# Editing a nanobody against a Lactobacillus MarR regulator

The target was a MarR family transcriptional regulator from Lactobacillus. The site was mostly helical, combining hydrophobic patches with exposed charges and short loops.

Target sequence: MNLKKHESISELVNLASVRATYAYEQYDKLMGITQYESIILYELFTHPRLSQKELVYRSGIPKQSISKGIHNLAELGYLEISSADQDKRVKYCSLTESGLAYAREKEGEILAIEKKVIDKLGFDRAALACQILAEWSDLLSKEIANLKEKKQK

Starting nanobody: QVQLQESGGGLVQAGGSLRLSCAASGTLYDDDIVGWYRQAPGKERELVASIVLEDVTNYADSVKGRFTISRDNAKNTVYLQMNSLKPEDTAVYYCAVGFLNLRMGGRYNQYWGQGTQVTVSS

A model of the two together, with the target as the first chain:
């Protein structure tokens, strides 16, 4: 494989990622919510209890922006914060009853859309794409970390 | 937050078997990708096997047919059954948990365990 094909593949992967993100942003605009609020609602609707650290880890959204989104949703009565039984310093987020209804209204259709997309692609192909993207991200991050170590010497 | 602890490593003769366990201190979600990696002396860490959603697996070519990854979400534990071990399988084996977020452009973050030594003698 020559160098032009390698550069083209990297560009295609990046463009596909950008287009997917844009599609989700258009959905959020249609539903009248911000991207970060949508992601927090989606994660808590599909995973009933997550810590702030888990929300940051799963979304990749900066900690300060996650914290702001959590407080905004809590102020609206959609989210509650509780302490872990084993470590009171760990705070967990859960949707309230009204938060669940709101999340269903805002995120219910994107979940159905995602299922339709997976059905059209085929489950095995969608699952393989997920694993390949994870490996791509891992390899890329490893090589960038190696470069960072060299430049810090 | 999530802490991972590997166990089940040790010394075994070539042709033998070991079962590695990775216990998570927090919840392992179905959409988390759990991987076993290994690093032999003087080599880079490499992916050995991964699993997402109870049964979506991937294996390195060097271990296909010999290793089996599985998960028990009720116990927050992932297993690596290693059969027909070879001296070339000697390495520190690490467990890692990650999540791929497609809504955020495919962002992927991982947590790592401390590792467990596997030594295969001839």
């Amino acid at each position: 494989m020559n160098l032009k094909k390698h550069e083209s593949i990297s560009e295609l992967v990046n463009l596909a990622s950008v287009r997917a993100t844009y599609a989700y942003e258009q959905y959020d605009k249609l539903m009248g919510i911000t991207q970060y609020e949508s992601i927090i609602l989606y994660e808590l609707f599909t995973h009933p209890r997550l810590s702030q650290k888990e929300l940051v880890y799963r979304s990749g959204i900066p900690k300060q922006s996650i914290s702001k989104g959590i407080h905004n949703l809590a102020e609206l009565g959609y989210l509650e914060i509780s302490s872990a039984d084993q470590d009171k310093r760990v705070k967990y987020c859960s949707l309230t009853e009204s938060g669940l209804a709101y999340a269903r209204e805002k995120e219910g259709e994107i979940l159905a859309i995602e299922k339709k997309v997976i059905d059209k692609l085929g489950f095995d192909r969608a699952a393989l794409a997920c694993q390949i993207l994870a490996e791509w991200s891992d390899l890329l991050s490893k090589e960038i970390a190696n470069l960072k170590e060299k430049k810090q010497k | 937050q999530v802490q991972l602890q590997e166990s089940g490593g040790g010394l075994v003769q070539a042709g033998g078997s070991l079962r590695l366990s990775c216990a998570a201190s927090g919840t392992l979600y179905d959409d988390d990708i759990v991987g076993w990696y290994r690093q032999a002396p003087g080599k880079e860490r490499e992916l050995v096997a991964s699993i997402v959603l109870e049964d979506v697996t991937n294996y390195a070519d060097s271990v296909k047919g010999r290793f089996t990854i599985s998960r028990d979400n009720a116990k927050n534990t992932v297993y690596l059954q290693m059969n027909s071990l070879k001296p070339e399988d000697t390495a520190v084996y690490y467990c890692a948990v990650g999540f791929l977020n497609l809504r955020m452009g495919g962002r992927y973050n991982q947590y790592w365990g401390q590792g467990t030594q596997v030594t295969v003698s001839s």

The binder's CDR3 reached target T21, Y24 and I39, CDR1 lay near target H47 and R58, and CDR2 met the target helix around Q131. Numbering is sequential along each chain and follows no antibody scheme. All structures and binding effects here were computed, and none is an experimental finding. Each trial edited the best design so far, called the baseline.

## Trial 1: Y29F and N109R

With Y29F and N109R, the nanobody was predicted to bind worse, and neither edit was kept. In CDR1, phenylalanine added packing against target E54 and R58 but lacked the hydroxyl that had bonded to the target R49 backbone. In CDR3, arginine still touched target Y57 but lost asparagine's hydrogen bond to its backbone. Either loss could have mattered.

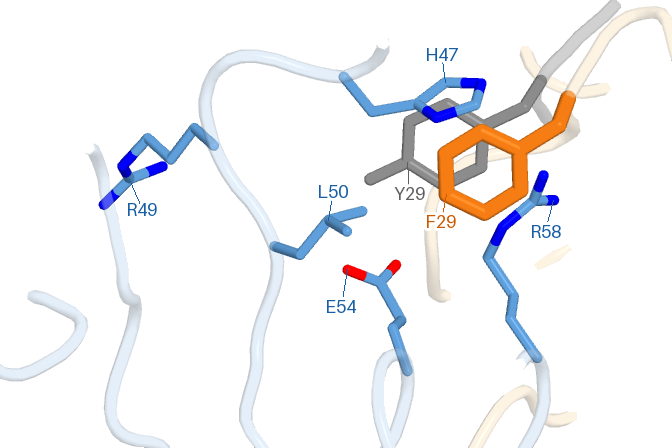
Y29F, with the old side chain gray, the new one orange, and target residues including H47, R49 and L50 blue. These views use one predicted model apiece and draw its polar contacts as dashes; a bond that most other predictions lack is treated as absent in the text.

## Trial 2: N58R and Q110K

Computed binding went up with N58R and Q110K, and both entered the baseline. In CDR2, arginine replaced a hydrogen bond to target E135 with a salt bridge and lay along target L128 and Q131. In CDR3, lysine formed a salt bridge with target D138, which glutamine had only grazed. Matching these acidic residues probably helped, though the two contributions were not separated.

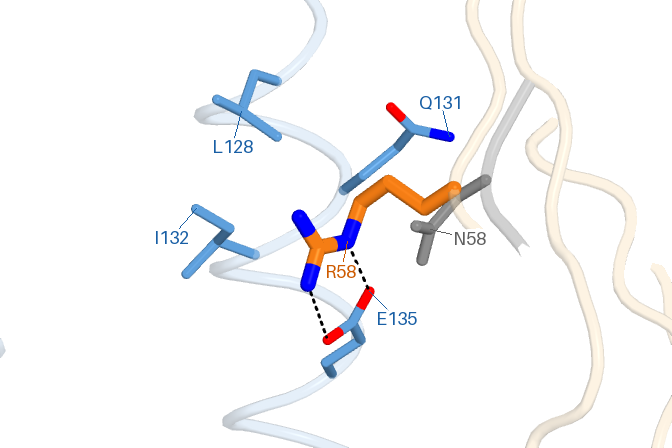
N58R beside target L128, Q131 and E135.

## Trial 3: R58N and G105T

The calculation strongly disfavored R58N with G105T, so the baseline stood. The reversion gave up the salt bridge to target E135 and the neighboring packing. In CDR3, threonine kept glycine's backbone hydrogen bond to target T21, although its branched side chain may have strained the loop.

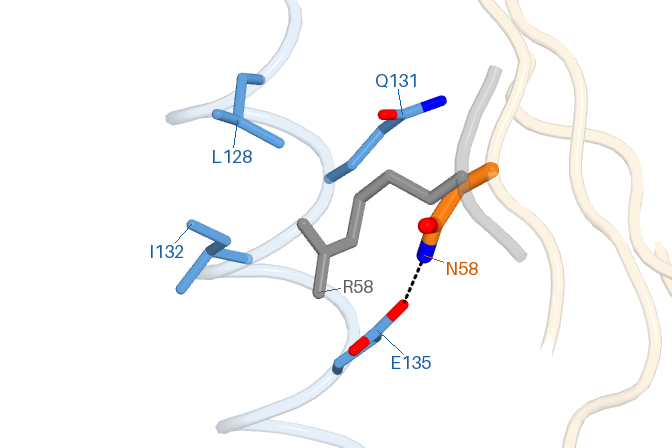
R58N beside target L128, Q131 and E135.

## Trial 4: L100D, G105F and K110R

L100D, G105F and K110R made binding far less likely, by the model, and were discarded. No reliable pose emerged, so the new contacts were unknown. Aspartate put a charge where leucine had nestled against target C130 and L133, and phenylalanine added bulk near target T21. Both seemed likelier culprits than K110R, which preserved the charge.

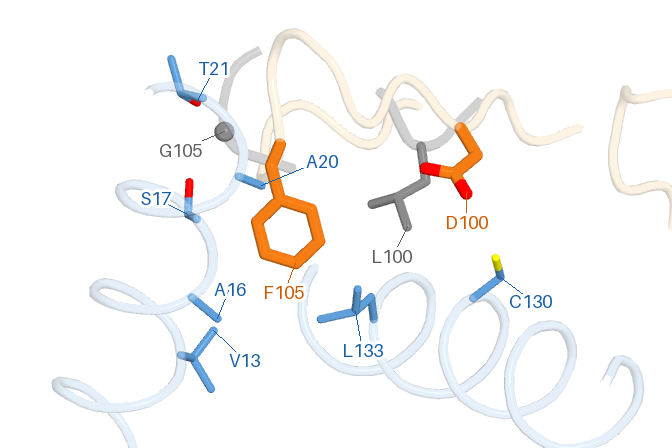
G105F and L100D with target S17, T21, C130 and L133.

## Trial 5: D32E

The predicted effect of D32E was positive, and it was carried forward. This CDR1 residue kept its salt bridge with target R58 and gained a hydrogen bond to target Y57. The extra methylene apparently let the carboxylate reach both partners.

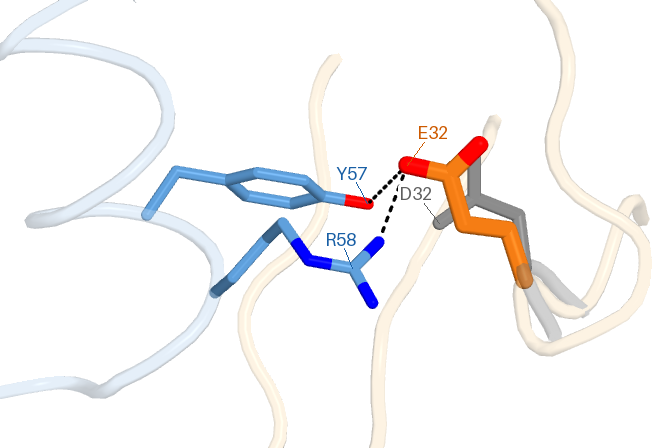
D32E beside target Y57 and R58.

## Trial 6: I33L and L102R

Computed binding fell sharply with I33L and L102R, and both were dropped. The original residues had made little contact. In CDR1, leucine now rested on target C130 and Q131, while the CDR3 arginine bonded to target Y24 and Y42 and paired with target E114. However, neighboring binder R103 lost its salt bridge to target D28, suggesting that the new arginine disturbed a more valuable arrangement.

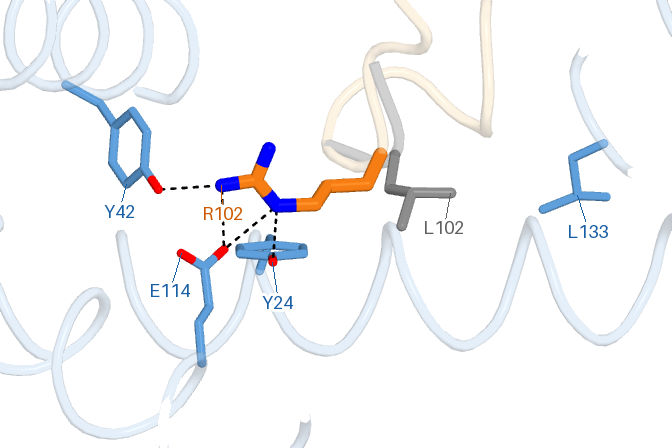
L102R among target Y24, Y42, E114 and L133.

## Trial 7: F99W

The F99W variant was predicted to bind far worse and was set aside. Tryptophan retained this CDR3 position's contacts with target Y57 and R58 and added a hydrogen bond to the latter's backbone. Meanwhile, binder Y29 lost target L50, and binder D31 lost its bond to target H47. The larger ring may have nudged CDR1, but these changes hardly explained so large a drop.

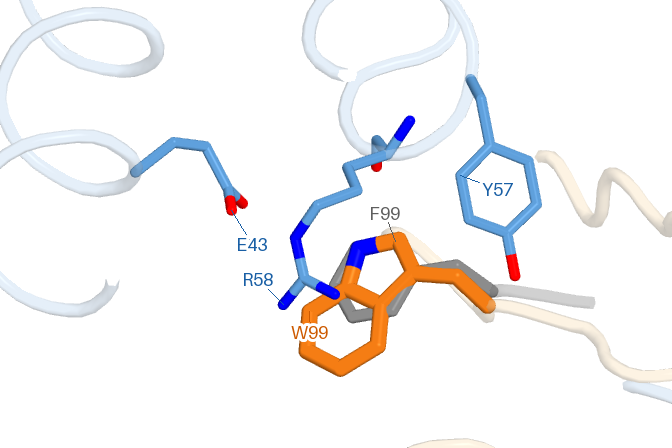
F99W near target E43, Y57 and R58.

## Trial 8: N101S, N109S and K110Q

Together, N101S, N109S and K110Q were disfavored by the calculation, leaving the baseline unchanged. Within CDR3, S101 lost asparagine's hydrogen bond to the target R58 backbone, whereas S109 preserved the contacts with target Y57. Neutral glutamine gave up the salt bridge to target D138, a plausible part of the cost.

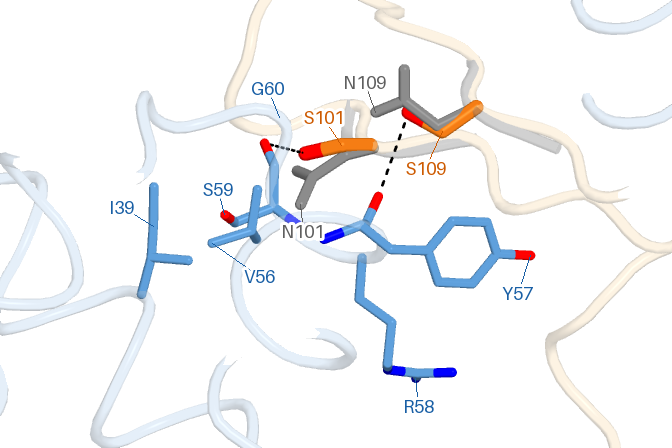
N109S and N101S near target Y57, R58 and S59.

## Trial 9: Y108Q

Y108Q had a strongly negative predicted effect and was not retained. The CDR3 tyrosine had covered target A134, S137 and D138. Glutamine hydrogen-bonded to D138 and the A134 backbone but packed only against A134. Those polar contacts were apparently poor compensation for a broad ring lying on the helix.

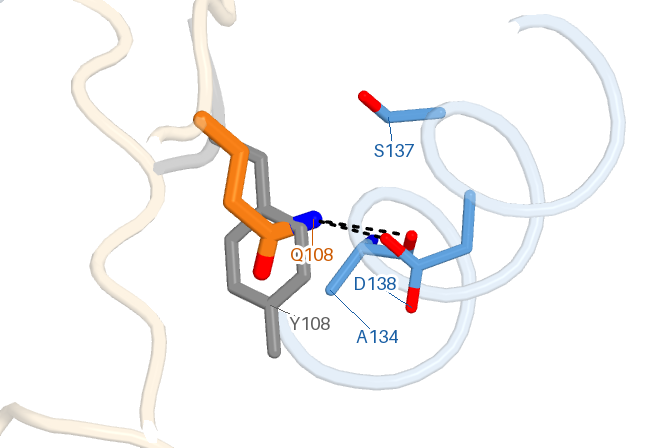
Y108Q against target A134, S137 and D138.

## Trial 10: R103M and R107E

With R103M and R107E, the design was far less likely to bind, by the model, and was discarded. It could not be placed with confidence. In CDR3, R103 had formed salt bridges with target D28 and E107, which methionine could not supply, and R107 had bonded to the target G60 backbone. Losing the R103 network was a likely cause, though the charge reversal could also have contributed.

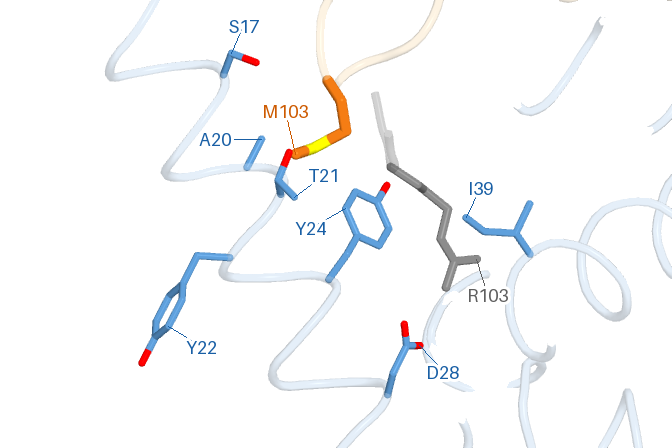
R103M laid onto the earlier design's pose, near target Y24, D28 and I39.

## Trial 11: Y29V, V56I and L100F

Y29V, V56I and L100F sent computed binding steeply down, and none was kept. Binder V29 no longer reached target L50, while I56 in CDR2 added target F123 and F100 added target A134. Elsewhere, binder E32 lost its bond to target Y57. The extra hydrophobic contact did not rescue the set, and no single cause could be identified.

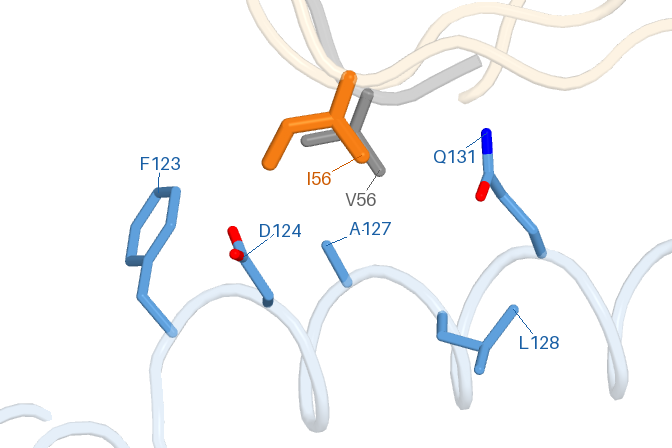
V56I beside target F123, A127 and Q131.

## Trial 12: K110D

The K110D variant was predicted to bind worse, so lysine stayed. The salt bridge with target D138 gave way to neighboring negative charges. Made alone, this edit offered direct support for the inference that a positive charge suited this position.

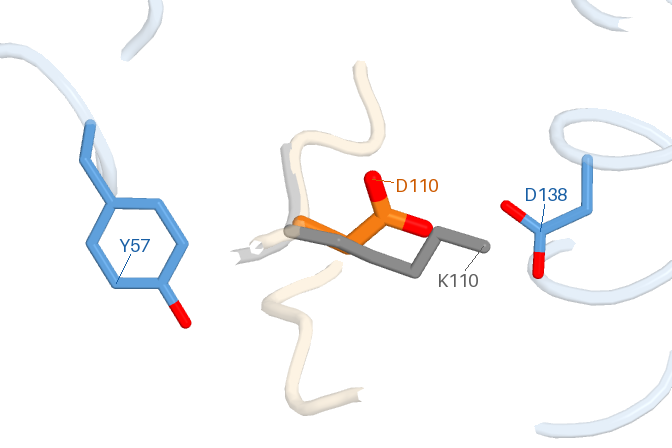
K110D with target Y57 and D138.

## Trial 13: G98A and N101L

The calculation heavily disfavored G98A with N101L, and the baseline held. In CDR3, alanine, like glycine, only brushed target Y57. Leucine traded the hydrogen bond to the target R58 backbone for packing against target S59. The missing polar contact or reduced loop flexibility might have been responsible.

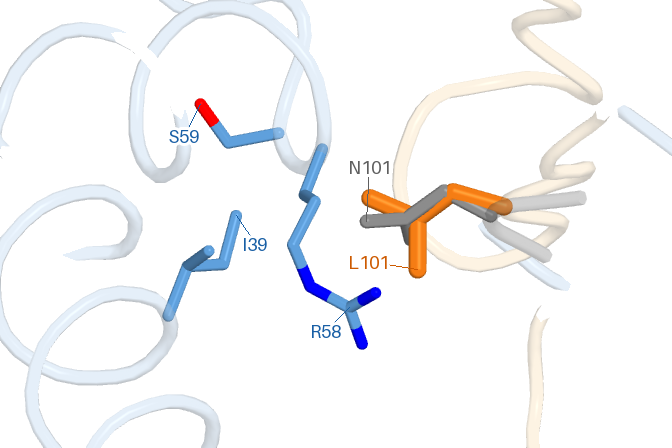
N101L near target I39, R58 and S59.

## Trial 14: D55N, F99R and N109S

D55N, F99R and N109S left computed binding about the same and were not adopted. CDR2 position 55 had no stable target contact in either form. Binder R99 gained a salt bridge with target E43 but sat near the positive target R58, and binder S109 lost the bond to the target Y57 backbone. Gains and losses may have cancelled.

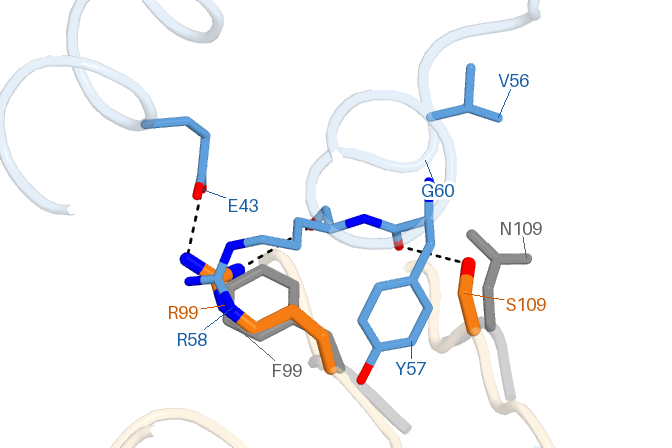
F99R and N109S near target E43, Y57 and R58.

## Trial 15: R58L, R107H and Y108R

The predicted effect of R58L, R107H and Y108R was negative, and all were dropped. Leucine forfeited the salt bridge to target E135. Histidine kept the bond to the target G60 backbone and added one to that of Y57, while binder R108 replaced the aromatic ring and paired with target D138. Binder E32 also lost its bonds to target Y57 and R58, and the losses presumably outweighed the gains.

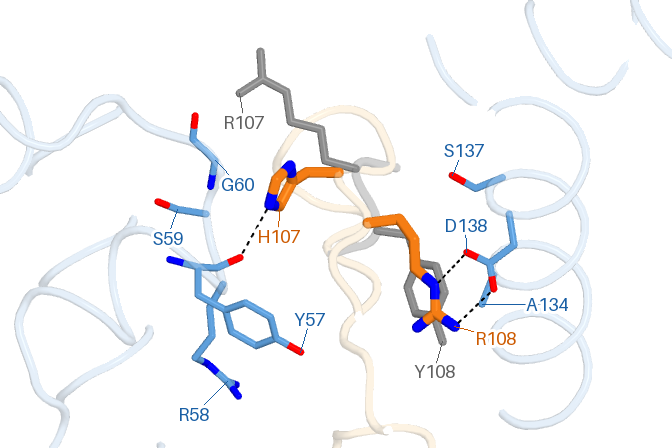
R107H and Y108R with target Y57, G60, A134 and D138.

## Trial 16: Y29F

Y29F alone made no appreciable difference to predicted binding, and tyrosine remained. Phenylalanine stayed against target H47 but lost target L50. The hydroxyl therefore looked dispensable, pointing to N109R as the liability in trial 1, although the baseline had since changed.

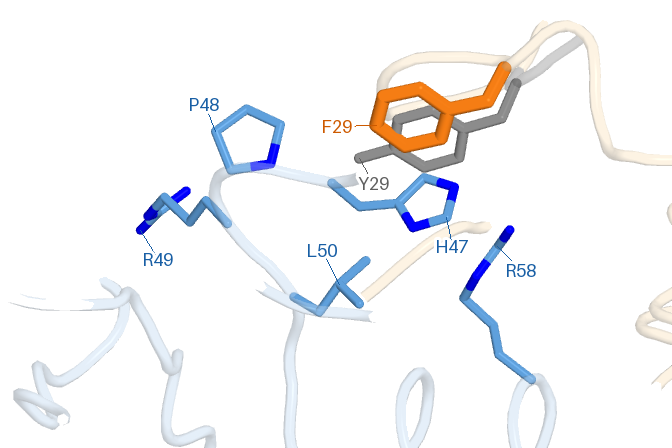
Y29F beside target H47, R49 and L50.

## Trial 18 edits are independent of this one

## Trial 17: R58Y, N101W and R103W

R58Y, N101W and R103W gave a design predicted to bind far worse, and it was rejected. The model found no convincing pose. The edits removed the arginines that had paired with target E135, D28 and E107, and the tryptophans may also have crowded CDR3.

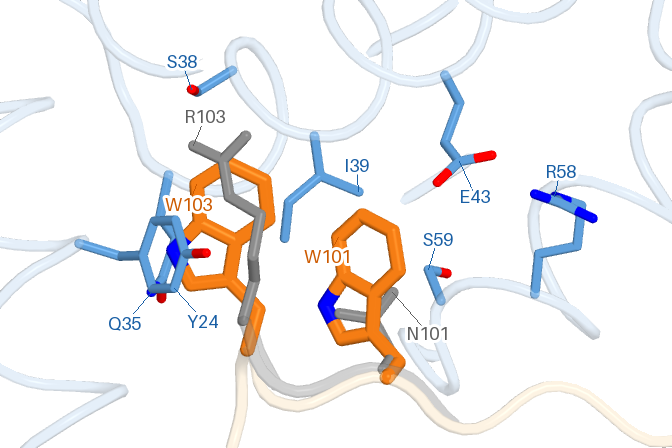
R103W and N101W with target Y24, I39, R58 and S59.

## Trial 18: L53G, F99K and N101S

The calculation favored L53G, F99K and N101S, and all joined the baseline. In CDR2, glycine gave up most of leucine's contact with target F123. Lysine lay against target Y57 and R58 despite the latter's like charge, and lost the backbone bond to Y57. Serine bonded to the backbone of target S59 instead of R58. Elsewhere, binder I33 gained packing with target C130 and Q131, and binder V52 with target A127. The nanobody may have settled better on that helix, but the contacts singled out no edit.

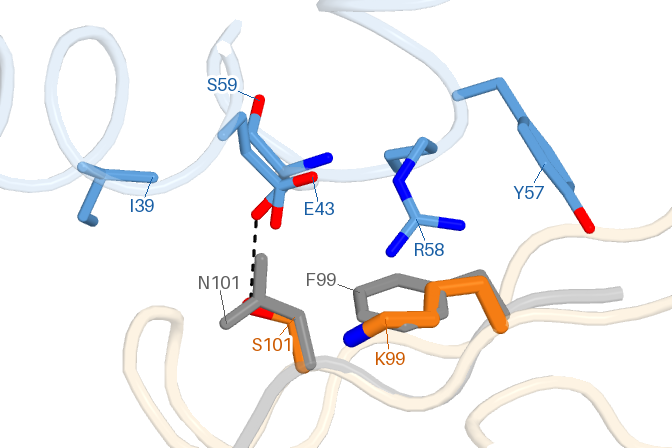
F99K and N101S near target E43, Y57, R58 and S59.

## The resulting design

The best design carried D32E, L53G, N58R, F99K, N101S and Q110K. It was predicted to bind far better than the start, with a confidently modelled interface.

Final sequence: QVQLQESGGGLVQAGGSLRLSCAASGTLYDDEIVGWYRQAPGKERELVASIVGEDVTRYADSVKGRFTISRDNAKNTVYLQMNSLKPEDTAVYYCAVGKLSLRMGGRYNKYWGQGTQVTVSS

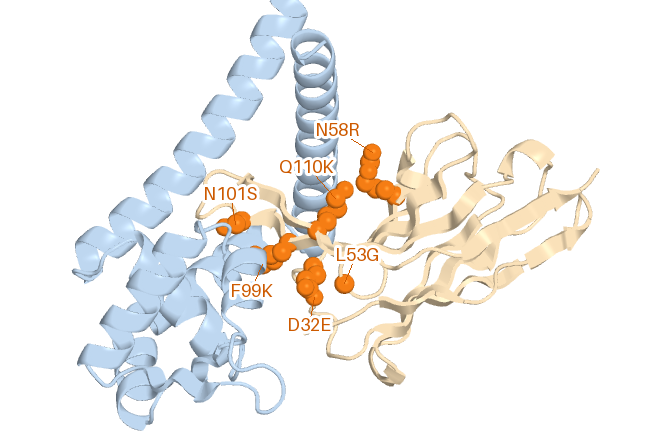
The whole final complex, with the target pale blue, the binder pale orange, and side chains that differ from the start as orange spheres.

## What this target wants from a binder

The predictions favored complementary charges with enough reach: binder E32 against target Y57 and R58, binder R58 against target E135, and binder K110 against target D138. In CDR3 they preferred tyrosine to glutamine at 108. Favored designs also retained binder R103 between target D28 and E107, L100 on target C130 and L133, glycine at 105 and a small polar residue at 101, though these positions were only tested in combination.

The calculations argued against an acid at binder position 110 and tryptophan at 99, where lysine or arginine was tolerated alongside other edits. They also disfavored every set that removed binder R58 or R103 or added bulk at 100 to 102 or 105. Extra contacts alone did not ensure better predicted binding, particularly when established salt bridges or aromatic packing were lost.